# Minibinder mutations against a bacterial cytochrome c domain-containing protein

The target was a bacterial cytochrome c domain-containing protein.

Target sequence: MDARRRTLLSVLLLCLVAPAQAETDPVARGRYLIQVSGCNDCHTAGWMESAGQVAEGQWLTGSPLGWRGPWGTTYASNLRLVAQNLGERQWLEHARREWRPPMPWFNLRRMDDGDLLAIYRYIRHLGPAGSMVPAFVPPGQAPEKPYAQFPGAN

Starting binder sequence: MKKLERLLAEAMETGDEEEMREFMKEYKRQVKKHGRLSPEVRIFYMMFGHVLADNGNDELFEELMDT

The two are predicted to dock like this:
Amino acid sequence: MDARRRTLLSVLLLCLVAPAQAETDPVARGRYLIQVSGCNDCHTAGWMESAGQVAEGQWLTGSPLGWRGPWGTTYASNLRLVAQNLGERQWLEHARREWRPPMPWFNLRRMDDGDLLAIYRYIRHLGPAGSMVPAFVPPGQAPEKPYAQFPGAN
Amino acid sequence: MKKLERLLAEAMETGDEEEMREFMKEYKRQVKKHGRLSPEVRIFYMMFGHVLADNGNDELFEELMDT
């Protein structure tokens, strides 16, 4: 009888030692920032059309959809290939460029280094996948379809 | 969303503060309706941020960031 009660008490004590969830884990933090910042909207093909129903293994591989306007035609890069080819310092420099529309460069400028690095570490955690996206098409040149047309590109 | 498209086009065409303020008013209404994380409104946020930055409208830019 005593062995069963001691075994039950030992199991109960182990249940009280639940690990704290790592909200400060850079990979988990980066995943959160990717989602609330909307990186998947443009950098994950089919994201908007599926209302976010894209397997995580396919996230952030870039998109062949052009964003056409007075600036020319831009493409959301394959962030998994970009991050694979950059170190942390190079990533910070890359993320802080003034990107052409529609990329909201001003959001990245307002993030601190820790959050930009959390994003980087999450993307590195996903690992490399997919192919390079089409190159920038200057104004006055017609891009290959598909593209979304913005005002002022007549 | 058609109203936002028209107002964005007008703000891009003119660069006038009146047009940008009309867009901001309608954008806030759409954020309240759909949520700021909705893909439907995020595209307009991104483009309007570029319009405000290109026109040097720091007051409206900070208002957009606070929305």
């Amino acid at each position: 009888m005593d062995a069963r009660r001691r075994t039950l008490l030992s199991v109960l004590l182990l249940c009280l030692v639940a690990p704290a969830q790592a909200e400060t884990d850079p990979v988990a933090r980066g995943r959160y920032l990717i989602q609330v910042s909307g990186c998947n909207d443009c950098h994950t093909a089919g994201w908007m059309e599926s209302a976010g129903q894209v397997a995580e293994g396919q996230w952030l591989t870039g998109s062949p959809l052009g964003w056409r306007g007075p600036w020319g035609t831009t493409y959301a890069s394959n962030l998994r290939l970009v991050a694979q080819n950059l170190g942390e310092r190079q990533w910070l420099e890359h993320a802080r460029r003034e990107w052409r529309p529609p990329m909201p460069w001003f959001n990245l400028r307002r993030m601190d280094d820790g959050d930009l690095l959390a994003i980087y570490r999450y993307i590195r955690h996903l690992g490399p996948a997919g192919s390079m996206v089409p190159a920038f098409v200057p104004p006055g040149q017609a891009p290959e379809k598909p593209y979304a047309q913005f005002p002022g590109a007549n | 969303m058609k109203k936002l498209e028209r107002l964005l086009a007008e703000a891009m065409e003119t660069g006038d503060e009146e047009e940008m303020r009309e867009f901001m008013k309608e954008y806030k209404r759409q954020v309240k309706k759909h949520g700021r994380l909705s893909p439907e409104v995020r595209i307009f946020y991104m483009m309007f941020g570029h319009v405000l930055a290109d026109n040097g409208n720091d007051e409206l830019f900070e208002e957009l960031m606070d929305t």

All structures and binding effects described here were predicted by computation, and none was measured.

## Candidate 1

Mutating R to D at position 42 gave a far poorer predicted binder, so the starting sequence remained the working design. R42, in binder helix 3, had rested against target G38 and formed a salt bridge with target D41. The mutant could not be placed reliably, plausibly because an attractive charge pair had become a repulsive one.

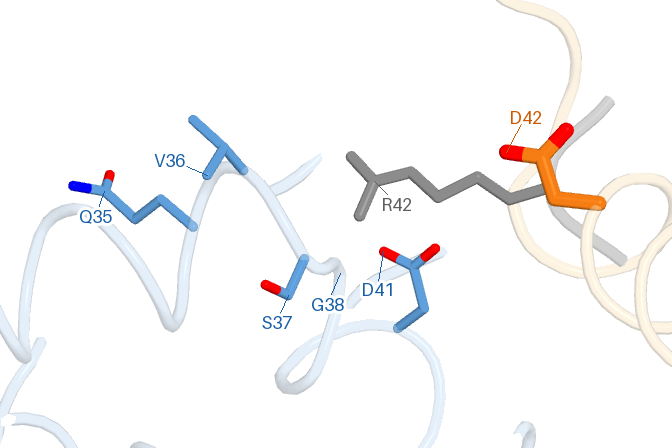
R to D at position 42, overlaid on the earlier pose near target Q35, G38 and D41, with the old side chain gray, the new one orange and target residues blue. Dashes in these pictures mark polar contacts in a single prediction; only those that persist from model to model count as bonds in the text.

## Candidate 2

With R to K at position 36, computed binding went down sharply. This binder loop residue had made no consistent contact with the target, yet the mutant had no dependable binding pose despite keeping the positive charge. The contacts did not explain the loss, and R36 stayed.

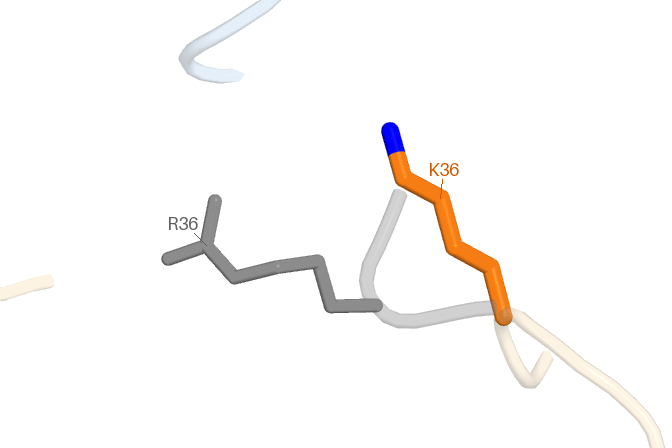
R to K at position 36, overlaid on the earlier pose, with no target residue near enough to draw.

## Candidate 3

M to Q at position 65 was computed to be strongly unfavorable. M65, in binder helix 4, had packed against target F106 and R110, and no convincing complex emerged without it. Glutamine has a similar length, but its polar amide was probably a poor substitute for a greasy side chain beside an aromatic ring.

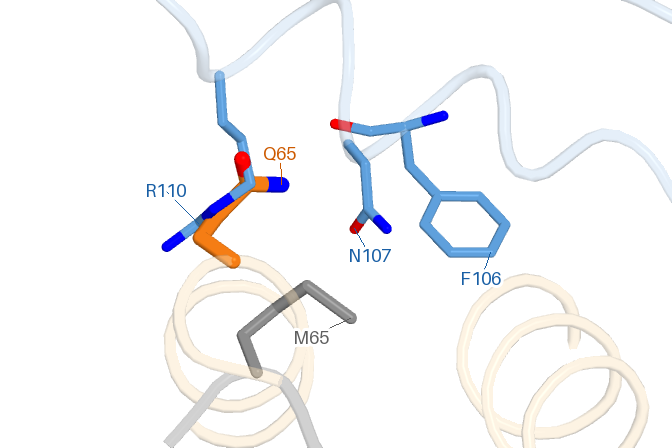
M to Q at position 65, overlaid on the earlier pose beside target F106, N107 and R110.

## Candidate 4

Changing F to Y at position 61 produced a much poorer predicted binder. F61 had also met target F106 from binder helix 4, whereas the mutant's placement was uncertain. Tyrosine adds only a hydroxyl, so the site may have lacked either room or a hydrogen-bond partner for that group.

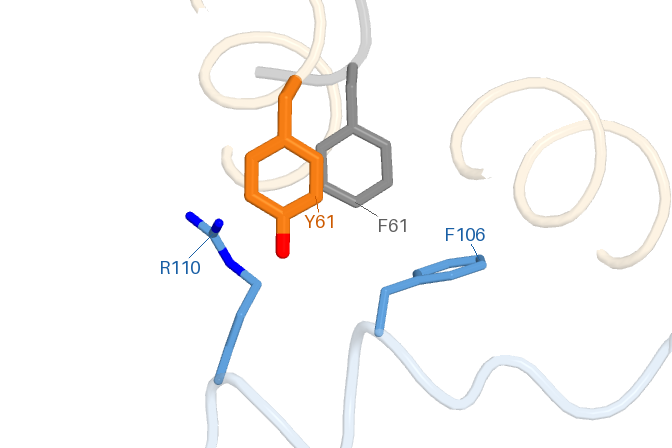
F to Y at position 61, overlaid on the earlier pose beside target F106 and R110.

## Candidate 5

With Y to H at position 45, computed binding went up, and this candidate became the working design. Y45, in binder helix 3, had leaned on target F106 and N107 while hydrogen bonding to N107. Histidine kept the bond without the packing, and binder P39 gained a contact with target D41. A smaller polar side chain may have let the helix settle more comfortably.

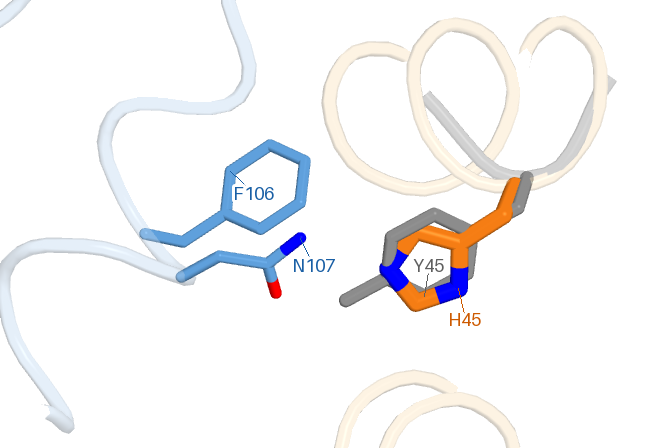
Y to H at position 45, with target F106 and N107.

## Candidate 6

A to I at position 53 was computed to be favorable and joined H45 in the working design. From binder helix 3, alanine had only grazed target W105, while isoleucine reached both W105 and F106. The larger hydrophobic side chain probably covered aromatic surface that a lone methyl group had left exposed.

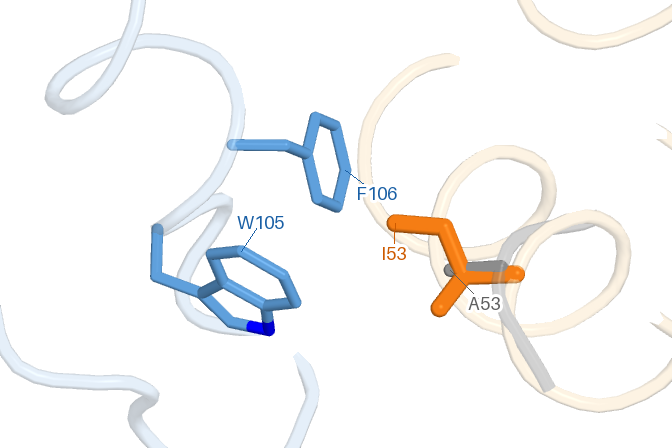
A to I at position 53, with target W105 and F106.

## Candidate 7

Mutating H to F at position 50 gave a poorer predicted binder than the working design. H50, in binder helix 3, had sat against target P101, P102 and F106 and hydrogen bonded to the M103 backbone. Phenylalanine touched the whole target stretch from R100 to F106 but could not form that bond, and binder R42 lost its bond to the target Q35 backbone. Broader packing apparently failed to replace the polar interaction at M103.

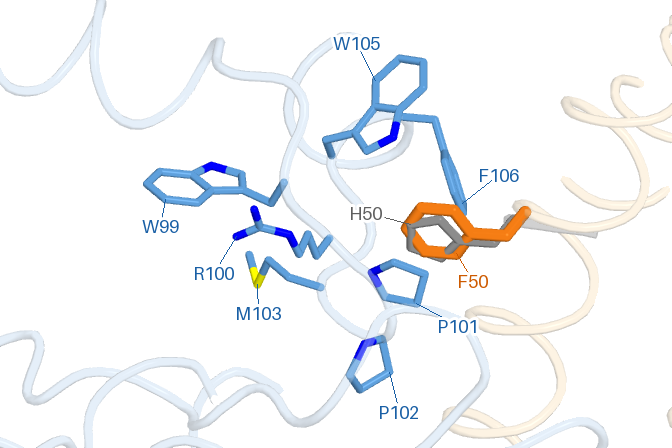
H to F at position 50, with target residues including P101, P102, M103 and F106.

## Candidate 8

R to T at position 42 sent computed binding down. In the working design, binder R42 had hydrogen bonded to the target Q35 backbone, touched G38 and paired with the charge of D41. Threonine made only a hydrogen bond to D41, suggesting that a short, neutral side chain could do just part of arginine's job.

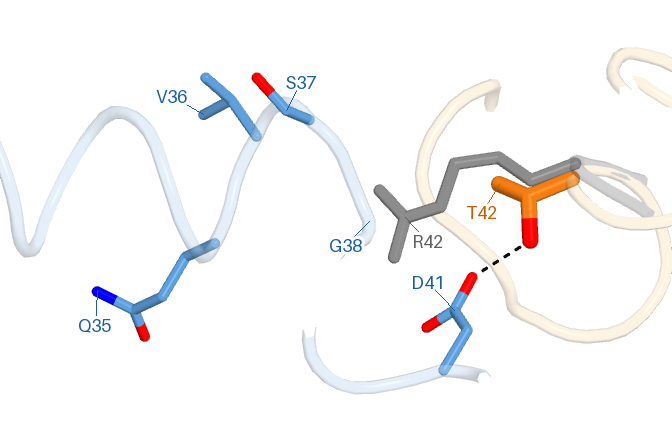
R to T at position 42, with target Q35, G38 and D41.

## Candidate 9

The mutation of H to N at position 50 was computed to be highly unfavorable. Asparagine still touched target P101 and found a hydrogen bond to W105, but gave up P102, F106 and the M103 backbone bond. Polarity alone seemed insufficient without a ring to fill the space.

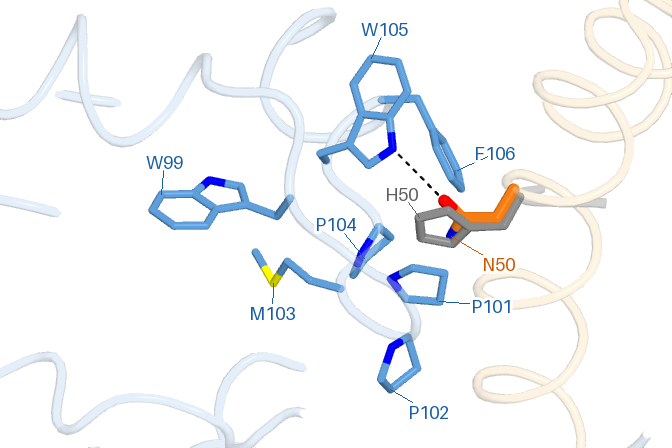
H to N at position 50, with target W99 and P101 through F106.

## Candidate 10

After H to Q at position 45, computed binding was essentially unchanged, and the working design kept histidine. Both side chains hydrogen bonded to target N107, which likely made them interchangeable here. Binder R42 lost its bond to the target Q35 backbone at no evident cost.

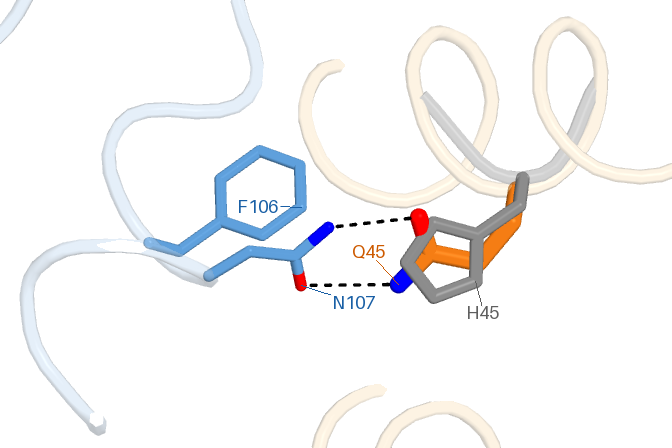
H to Q at position 45, with target F106 and N107.

## Candidate 11

Changing M to L at position 46 made a far poorer predicted binder. Either residue packed against target P104 from binder helix 3, so the contacts offered no explanation. One possibility was that branched leucine could not adopt the shape that flexible, unbranched methionine had taken.

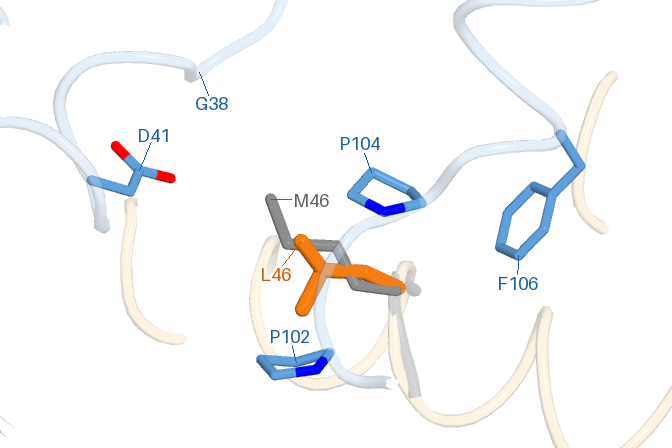
M to L at position 46, with target G38, D41, P102, P104 and F106.

## Candidate 12

With R to E at position 42, computed binding went down steeply. Binder R42 had engaged target Q35, G38 and D41, but the glutamate mutant yielded no trustworthy pose. Its extra length did not avoid the outcome seen with aspartate, pointing to negative charge near target D41 as the likely problem.

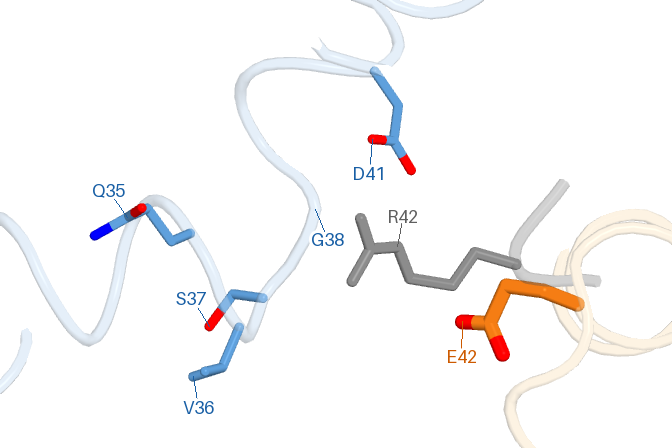
R to E at position 42, with target Q35, G38 and D41.

## Candidate 13

H to F at position 45 was computed to be very unfavorable. Phenylalanine lay against target F106 and N107 without hydrogen bonding, and binder R42 lost its bond to target Q35. Tyrosine, histidine and glutamine had all bonded to N107, so the series suggested that this bond mattered and was best supplied without a bulky six-membered ring.

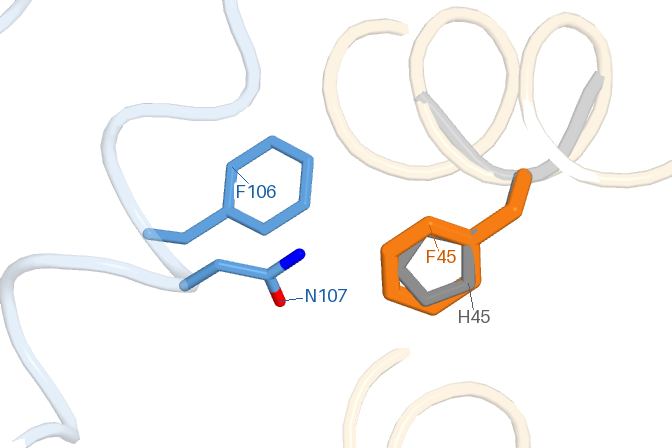
H to F at position 45, with target F106 and N107.

## Candidate 14

Mutating R to G at position 42 resulted in a poorer predicted binder. Arginine's contacts shrank to a faint brush with target D41, and binder P39 lost its packing there too. As with threonine, the penalty was milder than for the acidic residues, consistent with charge removal costing less than charge reversal.

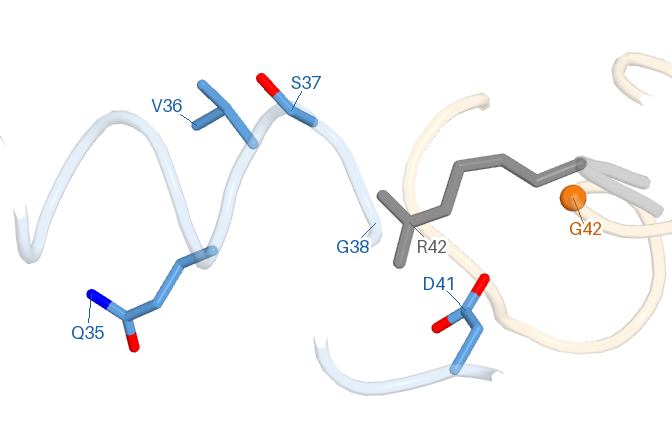
R to G at position 42, with target Q35, G38 and D41.

## Candidate 15

H to V at position 50 drove computed binding far down. Valine retained only target P101, losing P102, F106 and the M103 backbone bond. Short, branched and nonpolar, it presumably offered neither the reach of a ring nor the hydrogen bonding of histidine.

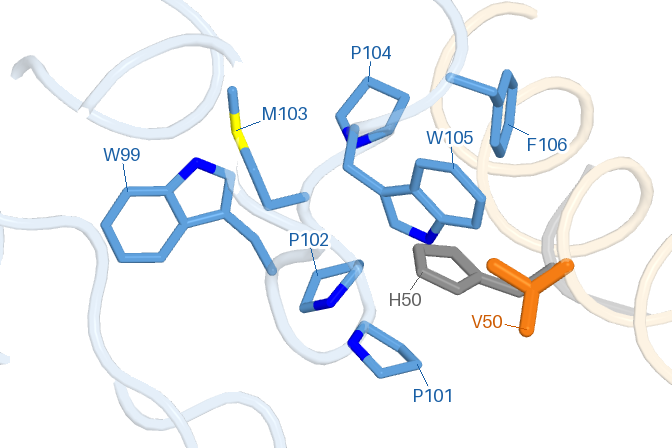
H to V at position 50, with target W99 and P101 through F106.

## Candidate 16

The mutation of L to V at position 37 was computed to be unfavorable. Leucine had reached from a binder loop to target V36, whereas valine made no lasting contact. One carbon shorter, it probably could not span the gap to that hydrophobic partner.

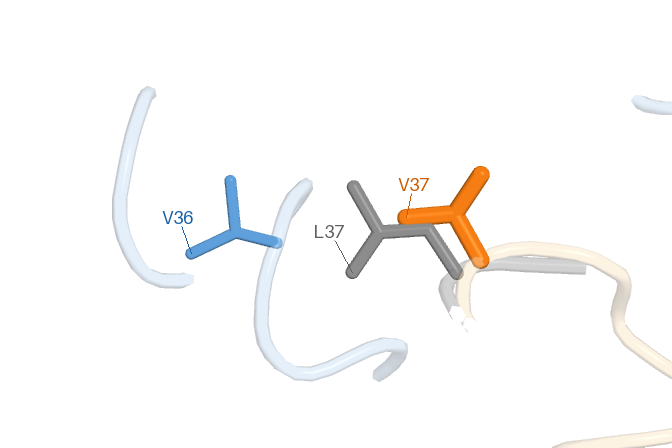
L to V at position 37, with target V36.

## Candidate 17

With P to K at position 39, computed binding went down. Proline, early in binder helix 3, had nestled against target D41 and M48, while lysine merely skimmed target A51. Binder L37 and R42 also lost their respective contacts with target V36 and Q35. Compact, rigid proline may have helped position the neighboring residues.

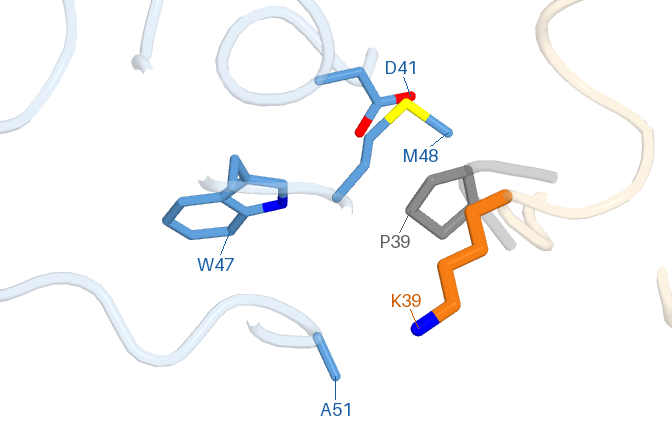
P to K at position 39, with target D41, W47, M48 and A51.

## Candidate 18

Changing F to E at position 61 gave a much poorer predicted binder. The binder's ring contact with target F106 disappeared, and glutamate found no stable partner, even with target R110 nearby. Together with the tyrosine result, this suggested a need for a fully nonpolar side chain.

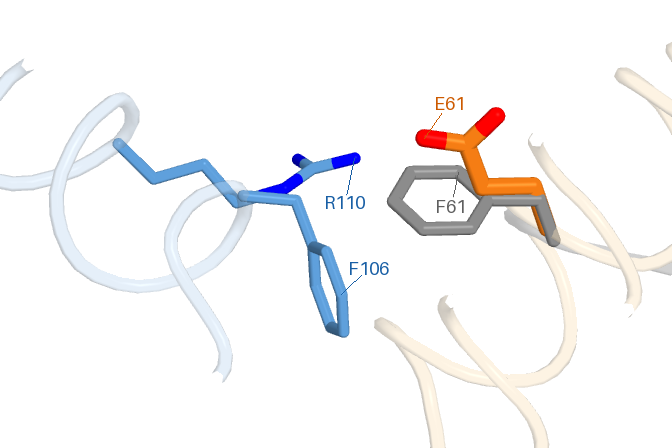
F to E at position 61, with target F106 and R110.

## Candidate 19

E to K at position 5 left computed binding about level, and the working design kept glutamate. Neither side chain made a persistent target contact from binder helix 1, which probably explained why reversing the charge mattered so little.

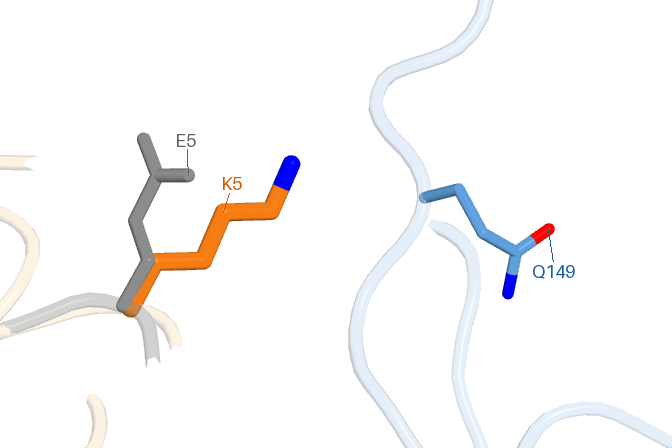
E to K at position 5, with target Q149.

## The final design and the target's preferences

The best design carried two mutations, Y to H at position 45 and A to I at position 53. It was a far better predicted binder than the start, with a confidently modelled interface.

Final binder sequence: MKKLERLLAEAMETGDEEEMREFMKEYKRQVKKHGRLSPEVRIFHMMFGHVLIDNGNDELFEELMDT

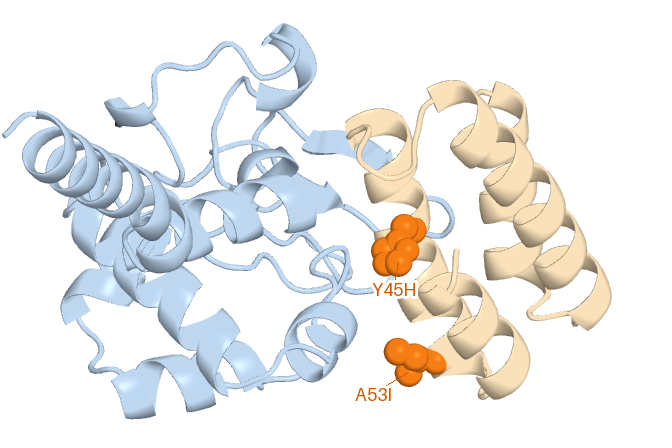
The final complex, with the target pale blue, the binder pale orange and side chains that differ from the start as orange spheres.

Binder helix 3 carried most of the modelled interface. At its polar sites, the predictions favored a long, positive R42 facing target D41, histidine or glutamine at position 45 bonding to target N107, and H50 combining ring packing with a bond to the target M103 backbone.

Around target F106, they favored hydrophobic binder residues I53, F61 and M65, with I53 also covering target W105. They also preferred flexible M46 against target P104, L37 reaching target V36, and P39 beside target D41 and M48. Binder A9, M12, I43 and M47 packed on the target's proline-rich and aromatic surface, and binder E62 paired with target R110, but these positions were not varied.

The predictions argued most strongly against acidic residues at binder position 42, polar replacements at 61 and 65, small side chains at 50 and phenylalanine at 45. They also warned against trusting conservative swaps, since lysine at 36 and leucine at 46 both carried large computed penalties.